# Shaping a nanobody against a stramenopile ubiquitin-like protein

The target was a ubiquitin-like domain-containing protein from Stramenopiles.

Target sequence: MADDIPNDASNGEDKKKSEAITIRVKDQSGEETFFKVKPNTKMEKIFSAYAQRKGVPVSALRFLLDGTRISGDQTPKMLELEDQDQIDCALEQVGGNAI

Starting nanobody, numbered sequentially along the chain: QVQLVETGGGLVQPGGSLRLSCTASGFIIGDFAMHWVRQAPGKGLEWLSSIAPGDGLESYADSVKGRFTISRDNAKNTLYLQMNSLQPDDTAVYFCARSLELLSLSNFDYWGQGTQVTVSS

Backbone model:
């Protein structure tokens, strides 16, 4: 008898424990760019990608989460970022080295 | 010599889906940043999405986030754009493009010929 067929025709794979999330990077003009990242991705990868798209060195930019500067050594997991969370990007404002 | 060839365009109804392909020759697609850009009738170029070399960090413009998905298959040397929930204002010629790193549009060094996507009832 071949009448017991375990048939699940859906894409019923179990959800992975480590999921990618979408992070919003918003510049001072209000323009947003969205990055799909895993929780353990170092933020420096997002910062470098964003700076390259803007055509500036990453050192010319600062990145803020809720007004607090964040560093490239941190990860979305360390920062407790959730899907659709916003990171603000602004120009570095340094005396004597203004561009 | 470097070539990019887009396929998969066509006519689709609003709310529909379409998958574009971009087959690369003359280079290994995973070694470069790859991009999707569109140009609607009478409009300028609009960047949509990019995938970084190596680790494949994906980025999206606000206009397509959540609806479009960039991906690549290094074994087939092919870039994809899955487009869902298409609307009439998605009607455009869609181009794939290459750059050495994630750069602005003006620094994309090779472009495909484009494929037309038309969203209409």
């Amino acid at each position: 008898m071949a009448d017991d067929i375990p048939n699940d025709a859906s894409n019923g794979e179990d959800k992975k424990k480590s999921e990618a999330i979408t992070i919003r990077v918003k510049d001072q003009s209000g323009e947003e760019t969205f990055f799909k990242v895993k929780p353990n991705t170092k933020m420096e990868k997002i910062f470098s990608a964003y700076a390259q798209r803007k055509g500036v060195p990453v050192s010319a930019l600062r990145f803020l989460l809720d007004g607090t500067r964040i560093s490239g050594d941190q990860t979305p997991k360390m920062l407790e970022l959730e899907d659709q969370d916003q990171i603000d990007c602004a120009l570095e404002q340094v005396g004597g080295n203004a561009i | 010599q470097v070539q990019l060839v887009e396929t998969g365009g066509g006519l689709v109804q609003p709310g529909g889906s379409l998958r574009l392909s971009c087959t690369a020759s003359g280079f290994i697609i995973g070694d470069f940043a790859m991009h999707w850009v569109r140009q609607a009738p009478g409009k300028g170029l609009e960047w949509l999405s990019s995938i970084a070399p190596g680790d494949g960090l994906e980025s999206y413009a606000d206009s397509v986030k959540g609806r479009f998905t960039i991906s690549r298959d290094n074994a087939k040397n092919t870039l994809y754009l899955q487009m869902n929930s298409l609307q009439p204002d998605d009607t455009a010629v869609y181009f794939c493009a290459r750059s050495l790193e994630l750069l602005s549009l003006s620094n994309f060094d090779y472009w495909g010929q484009g494929t037309q996507v038309t969203v209409s009832s």

Every structure and change in binding described here was predicted, not measured.

## CDR2 at the target's strand and helix

Computed against the starting design, the binder replacement Asp55Ala was negative for binding. Asp55, in CDR2, had rested against Lys45 of the target's helix and formed a salt bridge with it. The alanine mutant could not be placed reliably, perhaps because a negative charge near that lysine helped orient the loop.

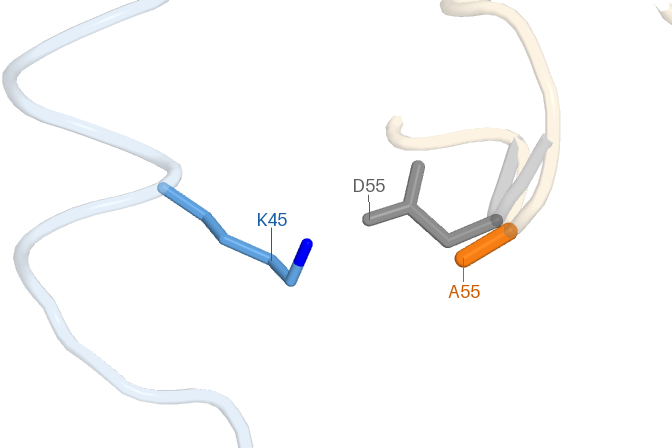
Asp55Ala overlaid on the earlier pose near target Lys45, with the old side chain gray, the new one orange and the target blue. Each close-up shows one of several predicted models, with close polar atoms joined by dashes; the description keeps to bonds found in a majority of the models.

Asp55Gly + Ser59Tyr rendered the binder less potent in the prediction. The acid was again removed, and a large ring replaced the small serine that had lain against target Phe35. No dependable pose emerged, so lost charge could not be separated from possible crowding.

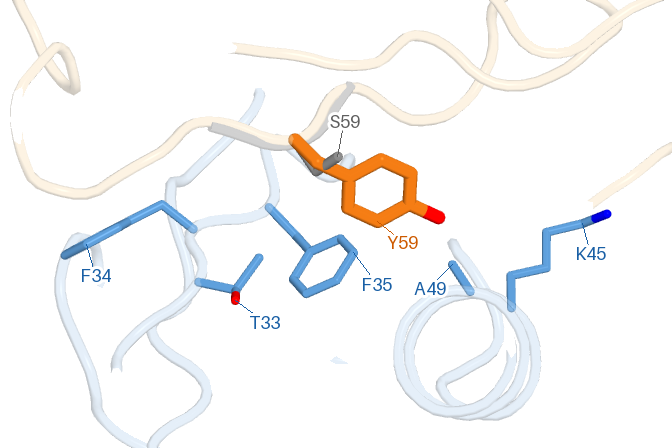
Ser59Tyr overlaid on the earlier pose, near target Thr33, Phe34 and Phe35.

Spanning CDR2 and CDR3, Ser59Phe + Leu102Lys weakened predicted binding. Ser59 had touched target Phe35, while Leu102 had leaned on target Ala49 and made a backbone hydrogen bond to Gln52. The mutant's placement was uncertain, and either the bulky ring or a charge facing Ala49 might have been responsible.

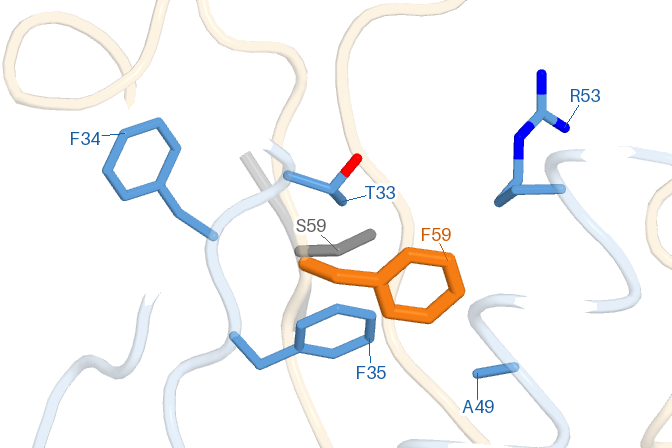
Ser59Phe with target Phe35, Ala49 and Arg53.

## CDR3 at the end of the helix

Compared with the running best, still the starting design, Leu102Asn was computed to be flat for binding. The polar asparagine gave up the leucine's contact with target Ala49 and only grazed Gln52. Binder Glu101, however, picked up a backbone hydrogen bond to that glutamine, which may have compensated. The mutant was not kept.

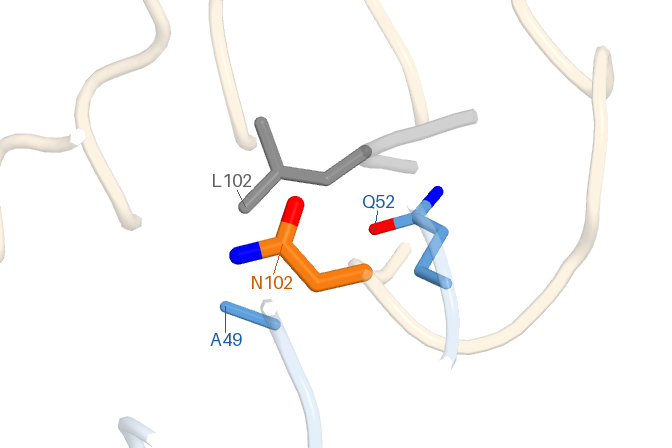
Leu102Asn beside target Ala49 and Gln52.

Leu102Asn + Ser104Pro made the modelled binder more potent and became the running best. Asn102 now formed a backbone-to-backbone hydrogen bond with target Arg53, and Pro104 settled against that arginine, which the serine had only brushed. Since the asparagine alone had been neutral, the proline appeared to make the difference, at least in this pairing. Its ring offered nonpolar surface and may have stiffened CDR3 in a useful shape.

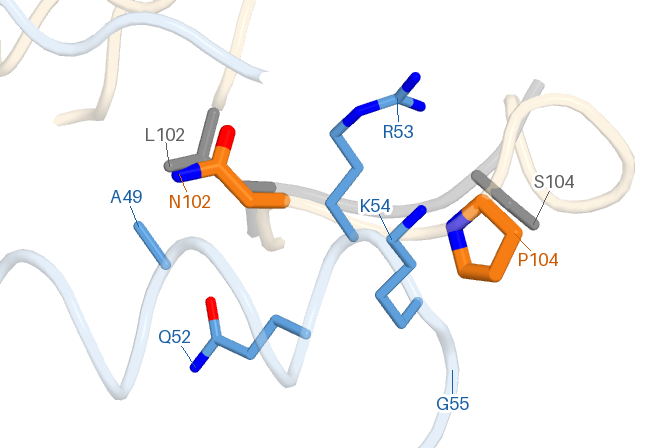
Leu102Asn + Ser104Pro with target Ala49, Gln52 and Arg53.

Across the two loops, Glu58Ala + Pro104Leu greatly weakened predicted binding. Glu58 had lain along target Lys36, their backbones hydrogen bonded, and Pro104 had met target Arg53. Alanine offered less surface and no charge, while leucine freed the backbone. Without a trustworthy pose, neither could be singled out.

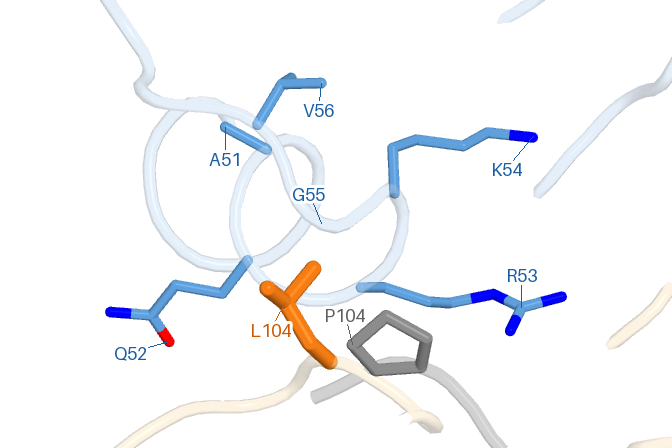
Pro104Leu overlaid on the earlier pose, near target Gln52, Arg53 and Lys54.

## Around target Phe35 and Lys45

Computed against the running best, Ser59Val was positive for binding and was carried forward. Both side chains touched target Phe35, but valine presented methyl groups in place of a hydroxyl, plausibly a better match for an aromatic ring. The gain came even though binder Trp47 lost its contact with target Thr33.

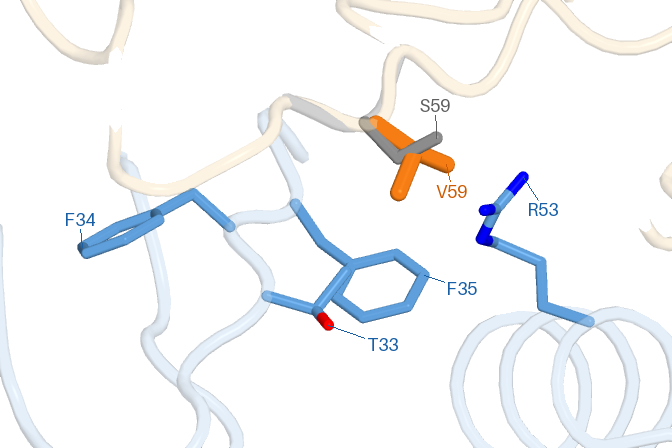
Ser59Val near target Thr33 and Phe35, with the old binder overlaid on the new pose.

Leu57Val was predicted to leave the binder less potent. This CDR2 leucine had also rested on target Phe35, whereas the shorter valine met Val37 instead. Hydrophobicity alone seemed insufficient, and the leucine's particular reach and shape probably mattered.

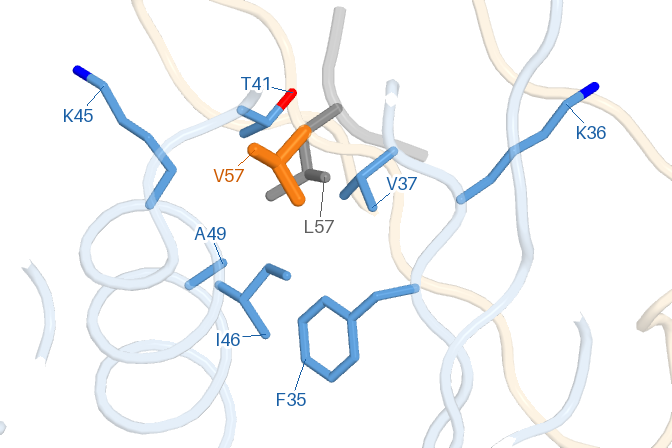
Leu57Val among target Phe35, Val37 and Lys45.

In CDR2 and CDR3, Asp55Gln + Asn102Pro sharply weakened modelled binding. Neutral glutamine could not reproduce the salt bridge to target Lys45. Proline, with its restricted backbone and missing amide hydrogen, may have disrupted the bond from Asn102 to target Arg53. The complex was too uncertain to support one explanation over the other.

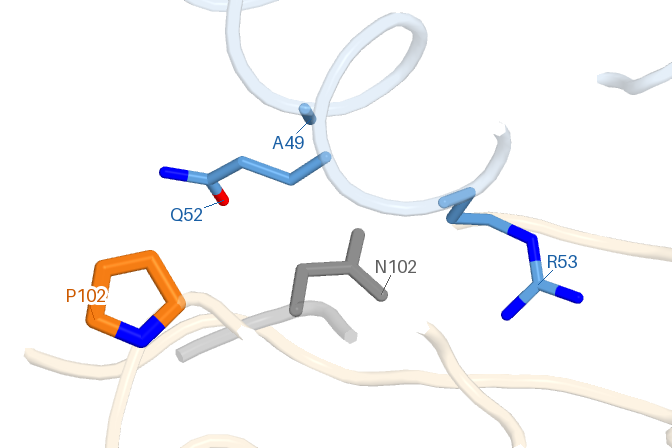
Asn102Pro overlaid on the earlier pose, beside target Ala49, Gln52 and Arg53.

Set against the running best, Leu57Tyr was computed to be strongly negative for binding. Where leucine had fitted against target Phe35, tyrosine yielded no reliable arrangement. Its broad ring and hydroxyl were probably hard to accommodate between the target's strand and helix.

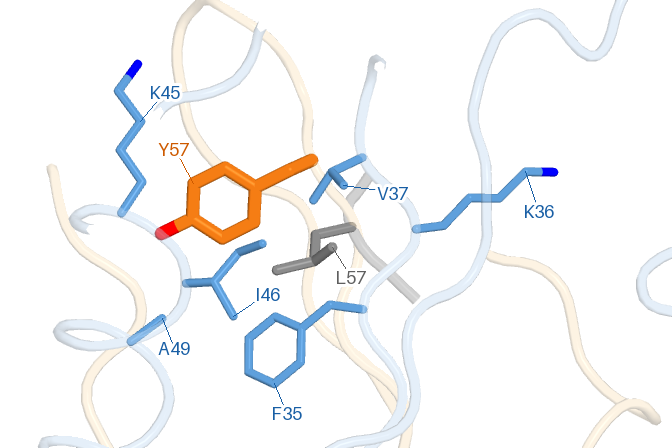
Leu57Tyr with target Phe35, Val37, Lys45 and Ile46.

## The strand edge and target Gln52

Glu58Asp + Leu103Phe rendered the binder far less potent in the prediction. Asp58 kept both the backbone bond and the packing with target Lys36. In CDR3, Leu103 had only skimmed target Gln52 and Arg53, whereas Phe103 reached Ala49 and made a backbone hydrogen bond to Gln52. The pose shifted, bringing binder Leu57 onto target Lys45 and binder Leu105 onto target Arg53. These added contacts did not explain the loss.

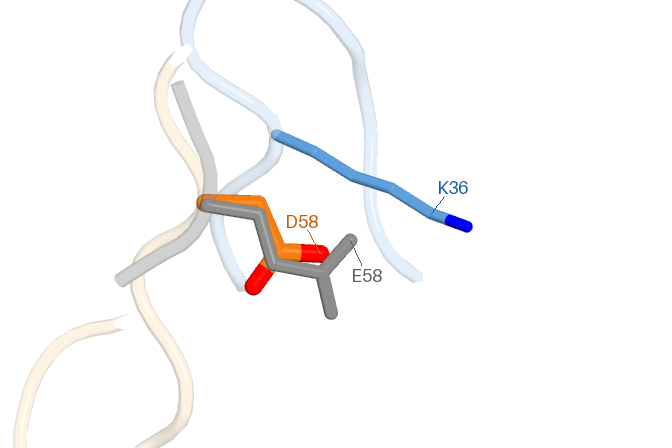
Glu58Asp beside target Lys36.

Within CDR3, Glu101Gly + Asn102Met greatly strengthened predicted binding and became the running best. Glycine surrendered the glutamate's hydrogen bond and packing with target Gln52. Methionine kept the backbone bond to target Arg53, added one to Gln52, and lay against both Ala49 and Gln52. Its flexible, nonpolar chain plausibly suited the helix surface, and glycine may have let the loop settle, but neither replacement was tested alone.

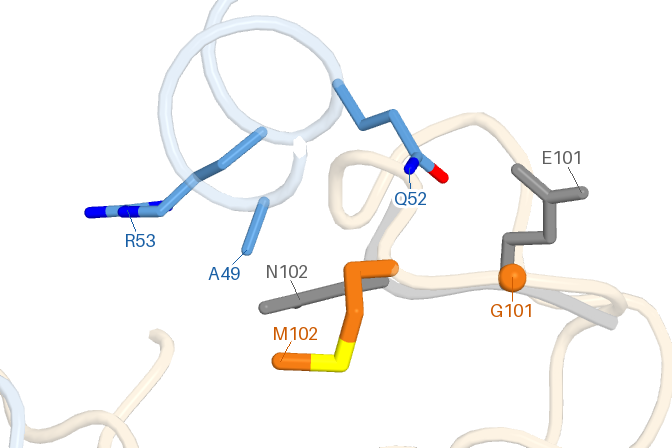
Glu101Gly + Asn102Met with target Ala49, Gln52 and Arg53.

## Along the surface from target Phe35 to Arg53

Computed against this new running best, Leu57Ile + Pro104Leu was strongly negative for binding. Isoleucine, branched closer to the backbone, left target Phe35 for Val37, Thr41 and Lys45. Leu104 still touched target Arg53 but lacked the proline's rigidity. Either difference could have been costly.

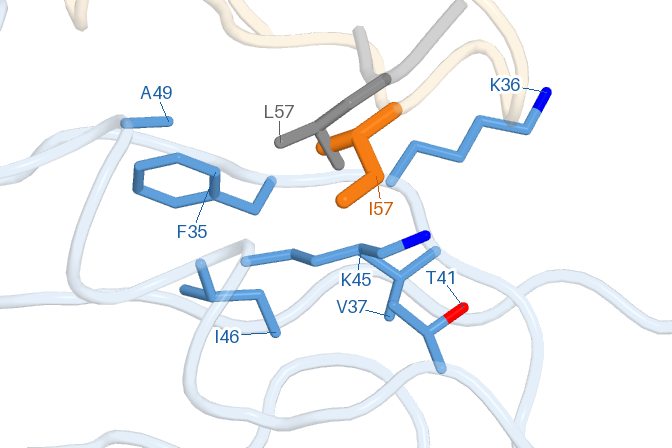
Leu57Ile among target Phe35, Val37, Thr41 and Lys45.

Val59Ser + Leu103Met made the modelled binder less potent. Serine remained against target Phe35, and Met103, like the leucine, hardly reached target Gln52 and Arg53. Binder Asp55 and Leu57 gained packing with target Lys45 and Ile46, respectively. The decline agreed with the earlier preference for valine, although the methionine may have contributed.

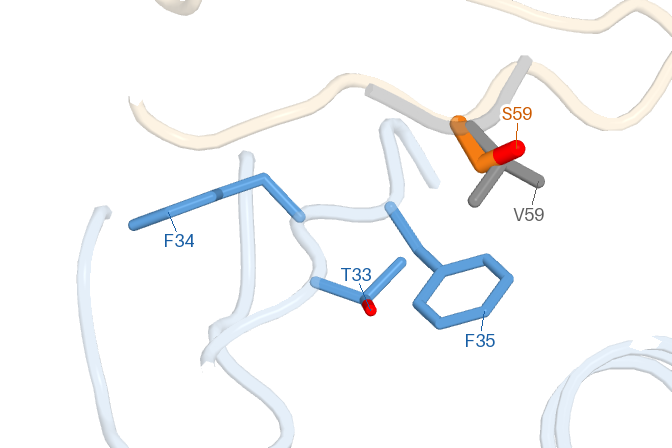
Val59Ser beside target Thr33, Phe34 and Phe35.

The CDR3 pair Gly101Ser + Met102His greatly weakened expected binding. Serine, like glycine, only grazed target Gln52, but histidine held none of the methionine's contacts with Ala49, Gln52 and Arg53. Binder Pro104 also came away from target Arg53. These losses apparently outweighed a new backbone hydrogen bond from binder Leu103 to target Gln52 and new contacts of binder Leu57 with target Val37 and Ile46.

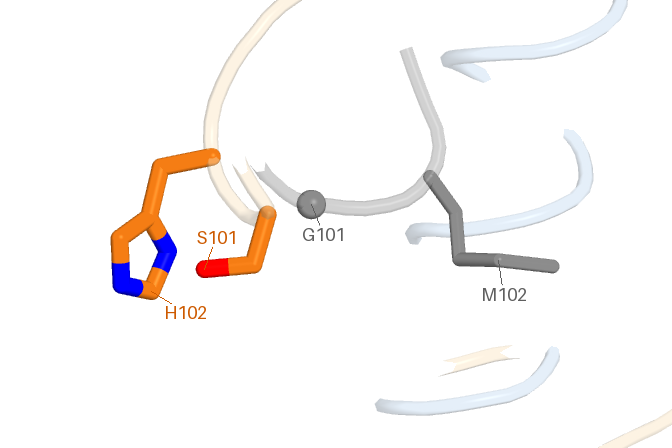
Gly101Ser + Met102His, with the old binder overlaid on the new pose.

## CDR2 beside target Val37 and Lys45

Relative to the running best, Leu57Ile + Val59Thr was computed to be strongly negative for binding. Isoleucine again left target Phe35, this time for Val37 and Lys45. Threonine stayed on the ring but exchanged one of valine's methyl groups for a hydroxyl. Both may have reduced the nonpolar cover over Phe35.

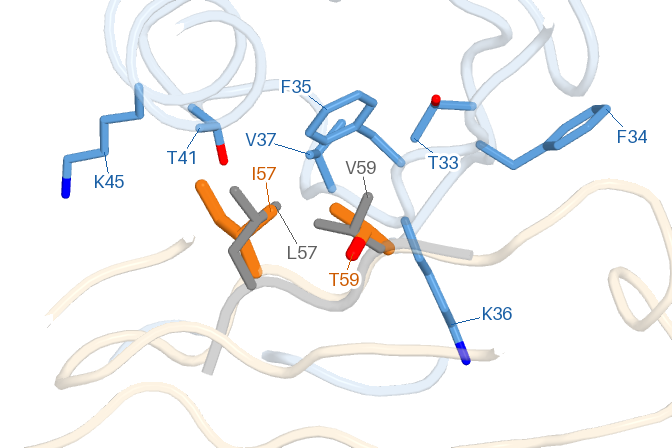
Leu57Ile + Val59Thr with target Phe35, Val37 and Lys45.

Asp55Glu rendered the binder neither more nor less potent in the prediction, and aspartate was retained. The longer glutamate lost the salt bridge to target Lys45 and found no stable partner. That particular bridge therefore seemed dispensable in this background, although a nearby negative charge may still have helped.

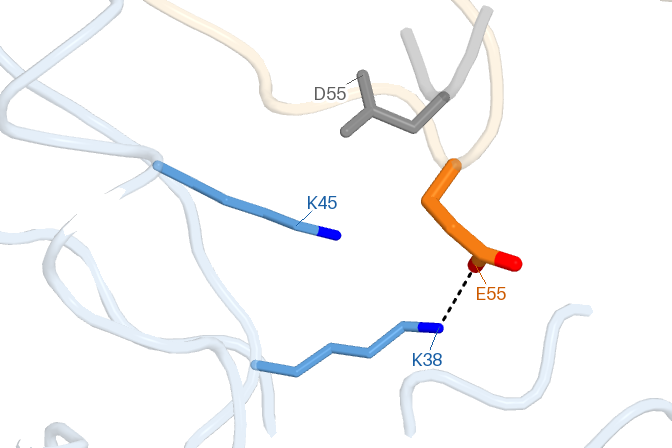
Asp55Glu near target Lys38 and Lys45.

## The whole interface

The best design overall carried Ser59Val + Glu101Gly + Leu102Met + Ser104Pro. It was predicted to bind far better than the starting nanobody, with a confidently modelled interface.

Final sequence: QVQLVETGGGLVQPGGSLRLSCTASGFIIGDFAMHWVRQAPGKGLEWLSSIAPGDGLEVYADSVKGRFTISRDNAKNTLYLQMNSLQPDDTAVYFCARSLGMLPLSNFDYWGQGTQVTVSS

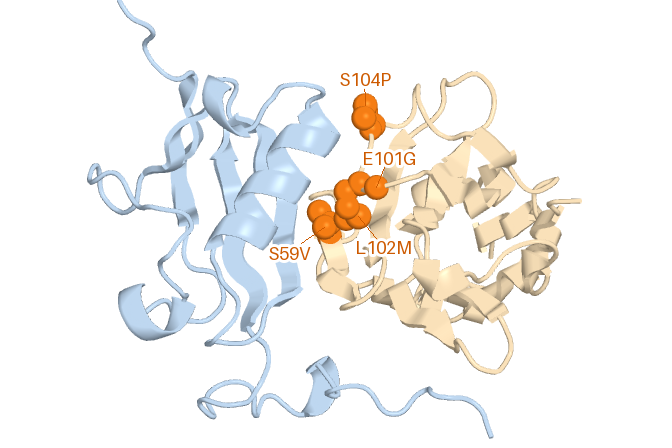
The final complex, with the target pale blue, the binder pale orange and side chains that differ from the start as orange spheres.

The predictions favored a binder that engaged both the target's strand and its helix. Along the strand, binder Glu58 and Tyr60 paired their backbones with target Lys36 and Phe34. The binder's framework also placed Asp62 and Lys65 against target Phe34, and Trp47 against target Arg53. These framework positions were never varied, so any cost of Asp62 lying near the like-charged target Glu32 remained unknown.

Target Phe35 was best served by aliphatic side chains of particular shapes, leucine at binder position 57 and valine at 59. At target Ala49, Gln52 and Arg53, the favored CDR3 combined glycine at 101, a long, flexible methionine at 102 and a rigid proline at 104. Either acidic residue served at binder position 55.

The predictions argued against shortening or enlarging binder Leu57 and against removing the acid at 55. Isoleucine at 57, alanine or aspartate at 58, aromatics or threonine at 59, serine at 101, lysine, proline or histidine at 102, phenylalanine or methionine at 103, and leucine at 104 also fared poorly, though only ever in paired replacements. Extra contacts were no guarantee of better predicted binding, and the favored arrangement kept target Phe35 covered while CDR3 stayed seated on the end of the helix.